The target is an Arm DNA-binding domain-containing protein from Cytophagia, possibly just one domain of it.

Target sequence: MKITTYNRMEVLFRLRTARANDKKATIYCRCTVDGARGPEKSLNIHINKCEWNARQQQVASKDTMAAKTINIRLKEIGLSFDNAYLQLYQIGQDVTPQKLIAMVFGQPEKKLLDKAYRLFMSGL

Starting nanobody (VHH), numbered sequentially along the chain: QVQLVETGGGLVQPGGSLKLSCAASGSISSFDYLGWYRQAPGKQRELVATMINGGYTDSEDSVKGRFTISRDNAKNTVYLQMNSLKPEDTAVYYCNAGRIIGGRQEYWGQGTQVTVSS

Co-folded model of the target and the binder:
């Protein structure tokens, strides 16, 4: 990781719980670009809090297939952000956390077109 | 509820080969991971080989280069090809599969005995 925060994308995985005393949590992903934080996106992966290593950004190794699978998924998500960043940079578009999240996790333009189409059909 | 059933274990001489099969009662393409553990007498169960998300594979150092995990989605079966077997590979081998998305689900087979002996 480079020292300059305002010239850089950062991807962070965080835990959220439904209640403060829950032992289980869901992994969320957040992207920051030049200090601007994007919305958090649920990965829909549930873990025990005690198995999470926030400094290493992974599930602590216990040599289980579940832990390995989660950590590989987190690495793949990080690489997808790197690829999305490069795509926006190459075409000269502004790089924002909102664009990056949309590119990595979905196609909001397609959902908007589908919604617009349904509204048009219901008006006929 | 998915059931996993291992077959292919048996007695083999050192240097020999065996191919273990794990037949699933449902589609294995729906799992986030598939793999093999083993447990030798008096020892803890240990991970042997892992297949993740339809491509990534890994194996423990003690079996690397000798054991290969593979799958046949049409047969809903996971395989472990074991070559150059050694007496220390003697163990009960367990098939394991599961999901991490949408809640953790994990399934185990009953195990199959592999014995490597002169």
């Amino acid at each position: 990781m480079k020292i300059t925060t305002y010239n850089r994308m950062e991807v962070l995985f965080r835990l959220r719980t439904a209640r403060a005393n829950d032992k289980k949590a869901t992994i969320y992903c957040r992207c920051t670009v030049d200090g601007a934080r994007g919305p958090e996106k649920s990965l829909n992966i549930h873990i025990n809090k005690c198995e999470w290593n926030a400094r290493q950004q992974q599930v602590a190794s216990k040599d289980t297939m579940a832990a390995k699978t989660i950590n590989i998924r987190l690495k793949e998500i990080g690489l997808s952000f790197d690829n999305a960043y490069l795509q926006l940079y190459q075409i000269g578009q502004d790089v924002t956390p909102q664009k990056l999240i949309a590119m990595v996790f979905g196609q909001p333009e397609k959902k908007l077109l589908d919604k617009a189409y349904r509204l048009f059909m219901s008006g006929l | 509820q998915v059931q996993l059933v291992e077959t292919g274990g048996g007695l083999v001489q050192p240097g020999g080969s065996l191919k273990l099969s794990c037949a699933a009662s449902g589609s294995i393409s729906s799992f986030d991971y598939l793999g093999w553990y083993r447990q030798a007498p008096g020892k803890q169960r240990e991970l042997v080989a892992t297949m993740i998300n339809g491509g990534y594979t890994d194996s423990e150092d003690s079996v690397k280069g000798r054991f290969t995990i593979s799958r046949d989605n049409a047969k809903n079966t996971v395989y472990l090809q074991m070559n150059s077997l050694k007496p220390e590979d003697t163990a009960v081998y367990y098939c394991n599969a599961g999901r991490i998305i949408g809640g953790r689900q994990e399934y185990w087979g009953q195990g199959t005995q592999v014995t490597v002996s002169s």

All structures here are models, so every effect on binding is a prediction and not a measurement.

The first variant, I100Q, is predicted to be strongly deleterious. In the starting design, I100 of the binder's CDR3 rests against A66, T69 and I70 on a target helix. The model cannot place the glutamine variant with confidence, so there are no new contacts to compare. A likely explanation is that this largely nonpolar patch suits a branched hydrocarbon, whereas an amide would have to shed water with few partners to compensate. The starting design remains the incumbent.

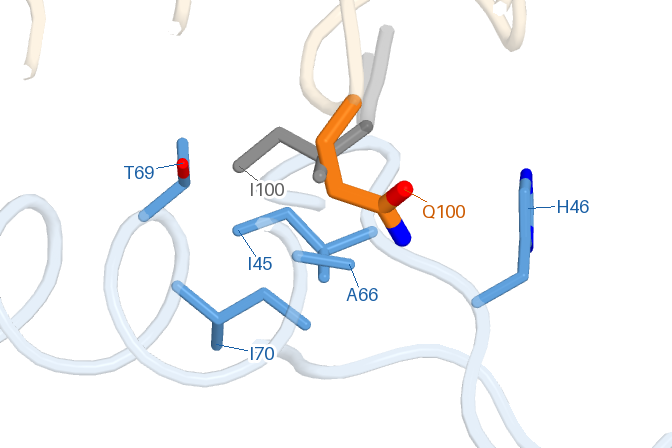
I100Q near target I45, H46, A66, T69 and I70, with the old side chain in gray, the new one in orange and target residues in blue. Here and below, any dashes link polar atoms that lie close in one sampled model; only those that persist from model to model count as bonds in the text.

With G35L, in CDR1, predicted affinity is much lower. G35 only grazes target M65, a methionine also contacted by the binder's Y33, Y37, L47, T50 and N96. The leucine variant has no reliable docking arrangement. Glycine may be valuable here for the room it leaves, since a leucine could fill the space that M65 occupies among those side chains. G35 stays.

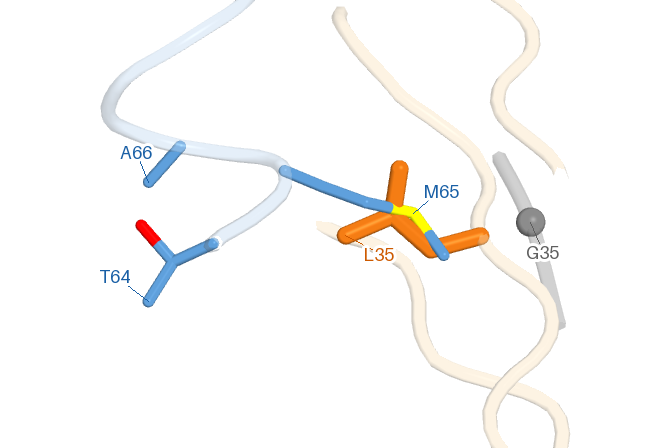
G35L laid onto the earlier design's pose, with target T64, M65 and A66.

Y33F+Y56W is computed to be highly unfavorable. In the incumbent, Y33 of CDR1 lies against target M65, A66 and T69, while Y56 of CDR2 meets target I72. One replacement removes a hydroxyl and the other enlarges an aromatic ring, and together they leave the model unsure how the proteins fit. This variant cannot show which change is responsible, and neither is kept.

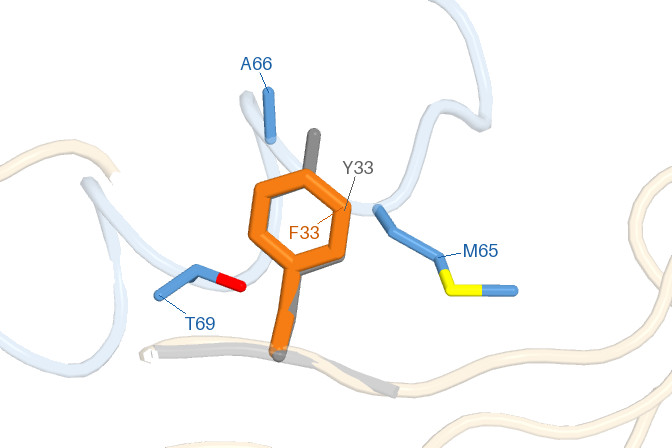
The Y33F replacement of Y33F+Y56W laid onto the earlier design's pose, with target M65, A66 and T69.

N53R is predicted to be beneficial. Neither asparagine nor arginine at this CDR2 position holds a consistent contact with the target. Elsewhere, the binder's I101 gains contact with target N44, and its framework residue E60 loses a salt bridge to target K68. The added positive charge or a small shift in the loop could matter, but the contacts do not establish a cause. The N53R variant becomes the incumbent.

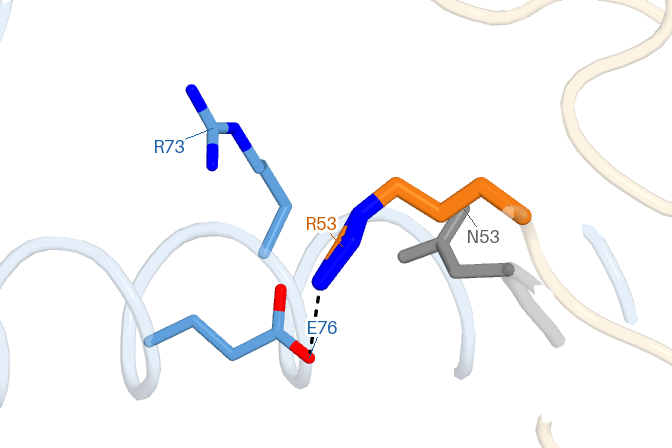
N53R with target R73 and E76.

The CDR2 replacement I52L comes out neutral in the prediction. In the incumbent, I52 leans on target T69, while the leucine instead meets Y117, near the target's C-terminus. The two side chains have the same size and similar hydrophobicity but branch differently, so this looks like one nonpolar contact traded for another of similar value. The incumbent keeps I52.

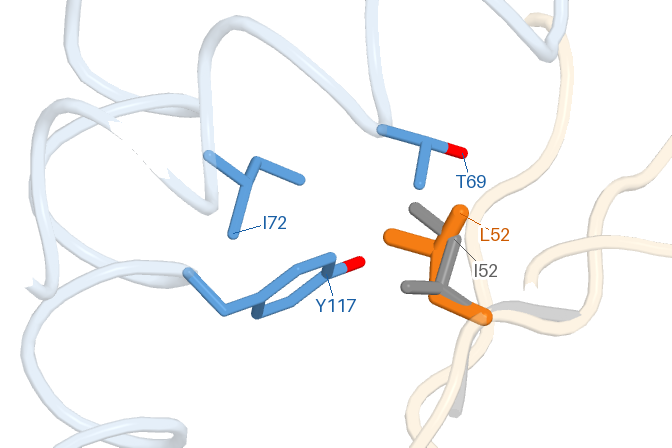
I52L with target T69, I72 and Y117, the old binder laid onto the new pose.

Y33F alone is far less likely to bind, by the model. Phenylalanine reaches the same target residues as tyrosine, M65, A66 and T69, so the contacts do not account for the drop. The only chemical difference is the hydroxyl, which may support the binder's own conformation or suit a partly solvated edge, although it makes no identified hydrogen bond to the target. Its loss could be enough to explain the earlier Y33F+Y56W result, leaving the effect of Y56W unknown. Y33 is retained.

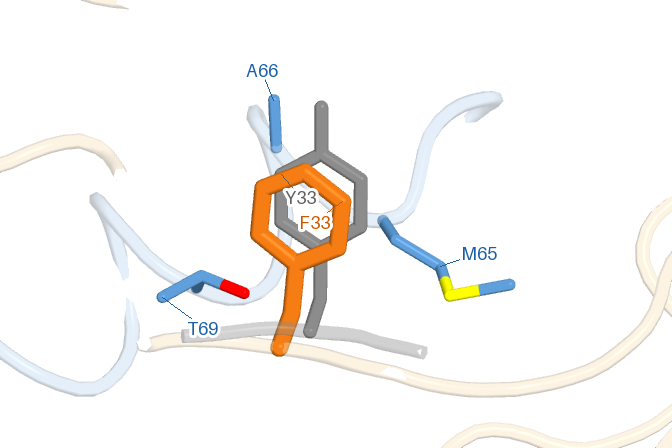
Y33F with target M65, A66 and T69.

For D32Q, in CDR1, predicted affinity is lower. Aspartate and glutamine both make only glancing contact with target T69. The binder's I52 picks up contacts with target K68 and I72, yet these bring no net benefit. The shorter, charged aspartate may help shape CDR1 next to Y33, though the interface itself offers no clear explanation. The replacement is dropped.

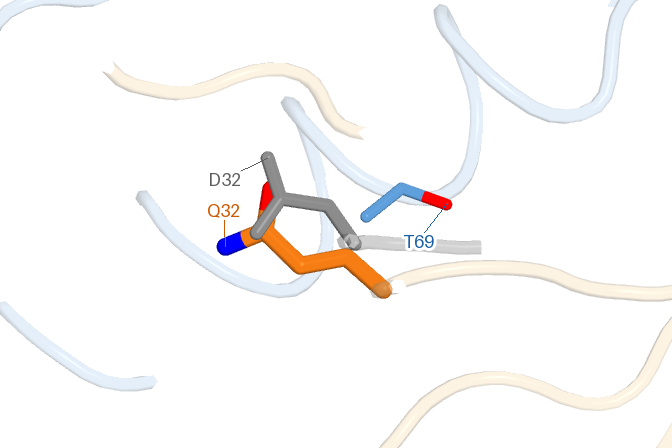
D32Q with target T69.

The I52T variant is expected to be a stronger binder. Where isoleucine touches target T69, threonine touches I72, about one turn further along the helix. In CDR3, I100 loses contact with target I45, and I101 loses its close contact with target N44. Threonine keeps the beta branch of isoleucine but is smaller and more polar. Since the equally bulky leucine was neutral in the model, reduced size or added polarity may let CDR2 settle more comfortably against the helix. The incumbent now carries I52T+N53R.

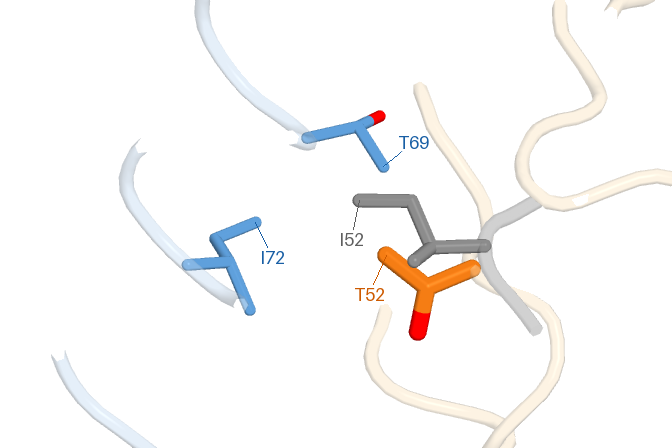
I52T with target T69 and I72.

N96Y is computed to be very unfavorable. Both side chains at this position, at the base of CDR3, contact target M65. With tyrosine, the binder's I100 and I101 gain contacts with target I45, and its R104 gains one with target A66. These shifts suggest that the large ring pushes CDR3 into a different fit. As with G35L, extra bulk beside M65 seems poorly accommodated, even when new contacts appear elsewhere. N96 stays.

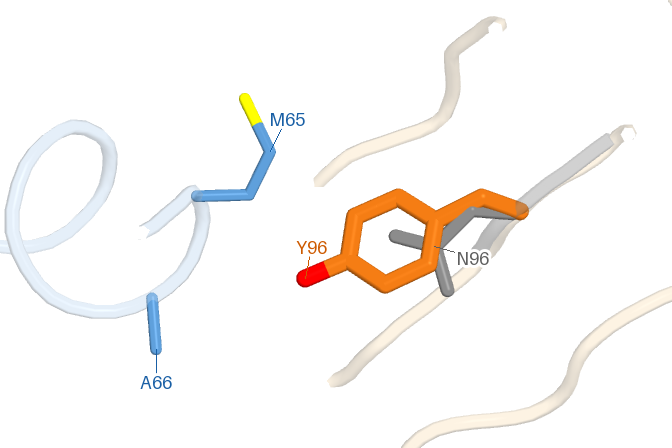
N96Y with target M65 and A66, the old binder laid onto the new pose.

Predicted affinity is higher for F31L+G103Y. Position 31, in CDR1, has no persistent target contact as either phenylalanine or leucine. In CDR3, G103 brushes target N44 and H46, whereas the tyrosine makes no lasting contact. The gain therefore has no visible source at the interface. Replacing a glycine can restrict a loop's motion, and a smaller residue at 31 could alter how CDR1 sits, but neither replacement can be credited separately. Both go forward, making the incumbent F31L+I52T+N53R+G103Y.

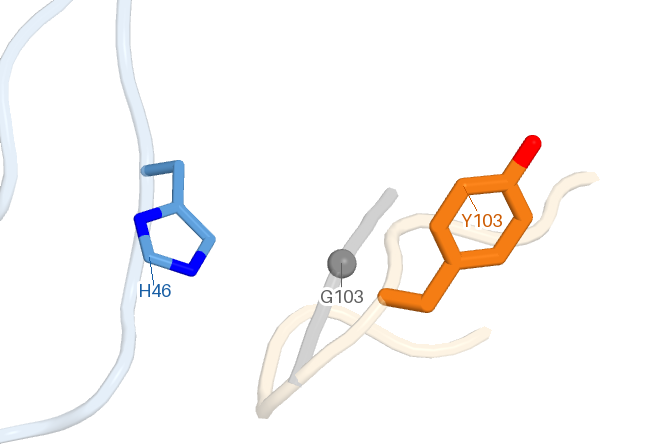
The G103Y replacement of F31L+G103Y, with target H46.

L34A+I101V leaves predicted affinity essentially unchanged. At CDR1 position 34, leucine and alanine alike are only in marginal contact with target M65. In CDR3, I101 skims target L43, N44, I45 and R73, and the shorter valine makes a firmer contact with N44. Neither original side chain appears to contribute much to the interface, which may be why both can be trimmed, although opposing effects could also cancel. The incumbent is unchanged.

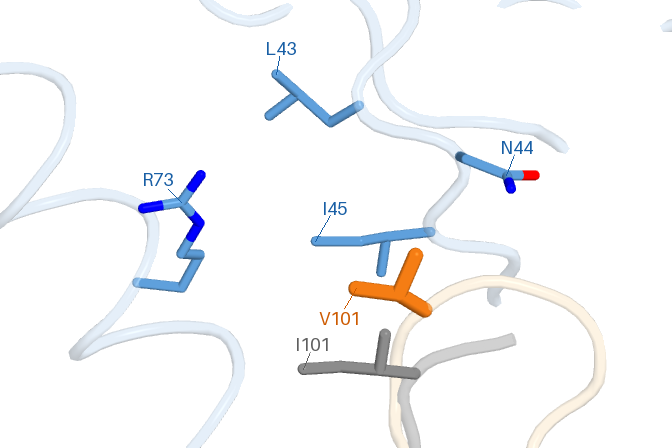
The I101V replacement of L34A+I101V, with target L43, N44, I45 and R73.

I100L+G102A, both in CDR3, is expected to be a much weaker binder. Leucine keeps the contacts of isoleucine with target A66, T69 and I70. Alanine preserves the backbone-to-backbone hydrogen bond of glycine with target N44 and adds a hydrogen bond from its backbone to target H46. The one loss is the contact between the binder's T52 and target I72, which hardly explains so large an effect. Leucine may match the helix surface less closely, or the alanine methyl may strain a turn that needs glycine. The two possibilities cannot be separated, and neither replacement is adopted.

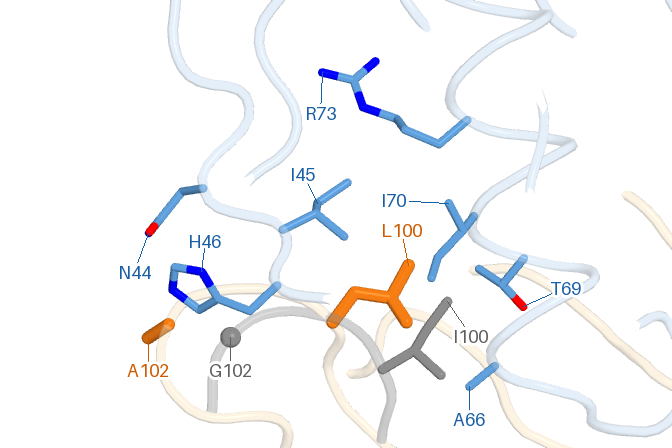
I100L+G102A with target N44, I45, H46, A66, T69, I70 and R73.

The model predicts T50S to be neutral. Serine at this CDR2 position still contacts target M65, so the methyl group of threonine seems dispensable. The salt bridge from the binder's E60 to target K68, which is present again in the incumbent, disappears without an evident net cost. This small reduction beside M65 is tolerated in the model, unlike the enlargements at 35 and 96. With no gain, T50 stays.

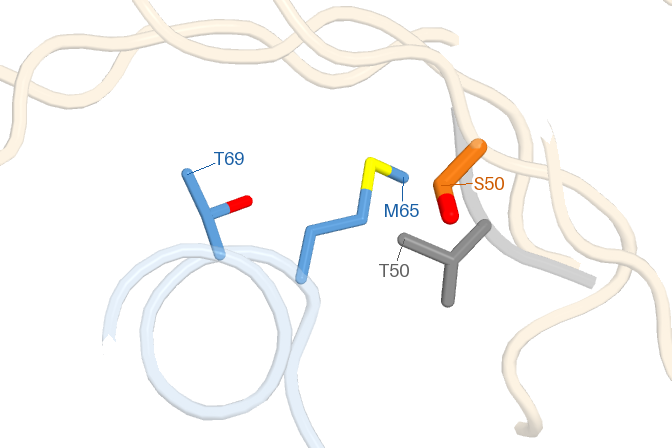
T50S with target M65 and T69.

D58T is computed to be neither favorable nor unfavorable. D58, in CDR2, forms a salt bridge with target K68, whereas threonine makes only faint contact with K68 and I72. The binder's E60 also loses its bridge to K68, so both ion pairs vanish with little predicted consequence. Salt bridges to a flexible surface lysine often contribute little because water solvates the separate charges well, and that may be the case here. The incumbent keeps D58.

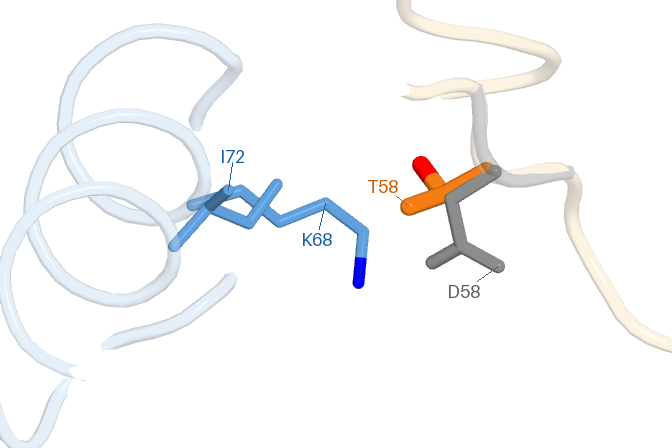
D58T with target K68 and I72, the old binder laid onto the new pose.

Y33A+L34P is predicted to be severely deleterious. In the incumbent's CDR1, Y33 covers target M65, A66 and T69, and L34 lies just within reach of M65. The variant yields no trustworthy arrangement of the complex. Alanine removes the whole ring at a position already sensitive to loss of the hydroxyl, while proline removes a backbone NH and may distort the strand leading to G35 and Y37. Either could be sufficient, and both are discarded.

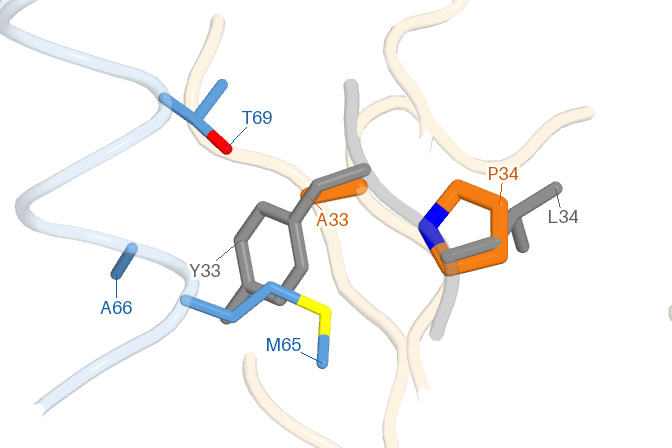
Y33A+L34P laid onto the earlier design's pose, with target M65, A66 and T69.

The best design overall is F31L+I52T+N53R+G103Y. It is expected to be a much stronger binder than the starting nanobody, although its modeled interface is only moderately confident.

Final sequence: QVQLVETGGGLVQPGGSLKLSCAASGSISSLDYLGWYRQAPGKQRELVATMTRGGYTDSEDSVKGRFTISRDNAKNTVYLQMNSLKPEDTAVYYCNAGRIIGYRQEYWGQGTQVTVSS

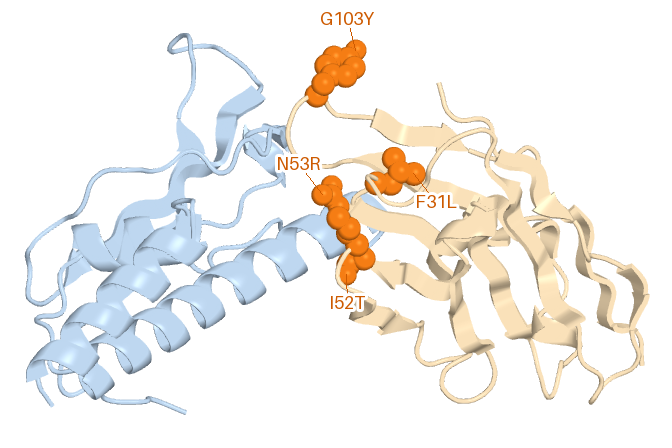
The final complex, with the target in pale blue, the binder in pale orange and the side chains that differ from the start as orange spheres.

The predictions favor a binder that fits closely around target M65 and continues along the same helix through A66, T69, I70 and I72. The binder's Y33, Y37, L47, T50 and N96 surround the methionine, with Y37 also hydrogen bonding to its backbone. Position 33 is best left as tyrosine, hydroxyl included, and the compact G35 and N96 are preferred to the larger residues tried. Position 50 accepts threonine or serine. At 52, threonine is favored over isoleucine and joins Y56 against target I72.

In CDR3, the model favors keeping the nonpolar I100 against target A66, T69 and I70, together with G102, whose backbone pairs with target N44. The binder's R104 adds a hydrogen bond to the backbone of target H46, though it was never varied. The salt bridges from D58 and E60 to target K68 appear optional. Away from the direct contacts, the predictions favor keeping D32 and adopting R53 and the L31 and Y103 pair, for reasons the interface does not reveal. They argue against added bulk beside M65, loss of the tyrosine at 33, glutamine at 100 and the I100L+G102A pair, and against choosing a replacement simply because it preserves or adds contacts.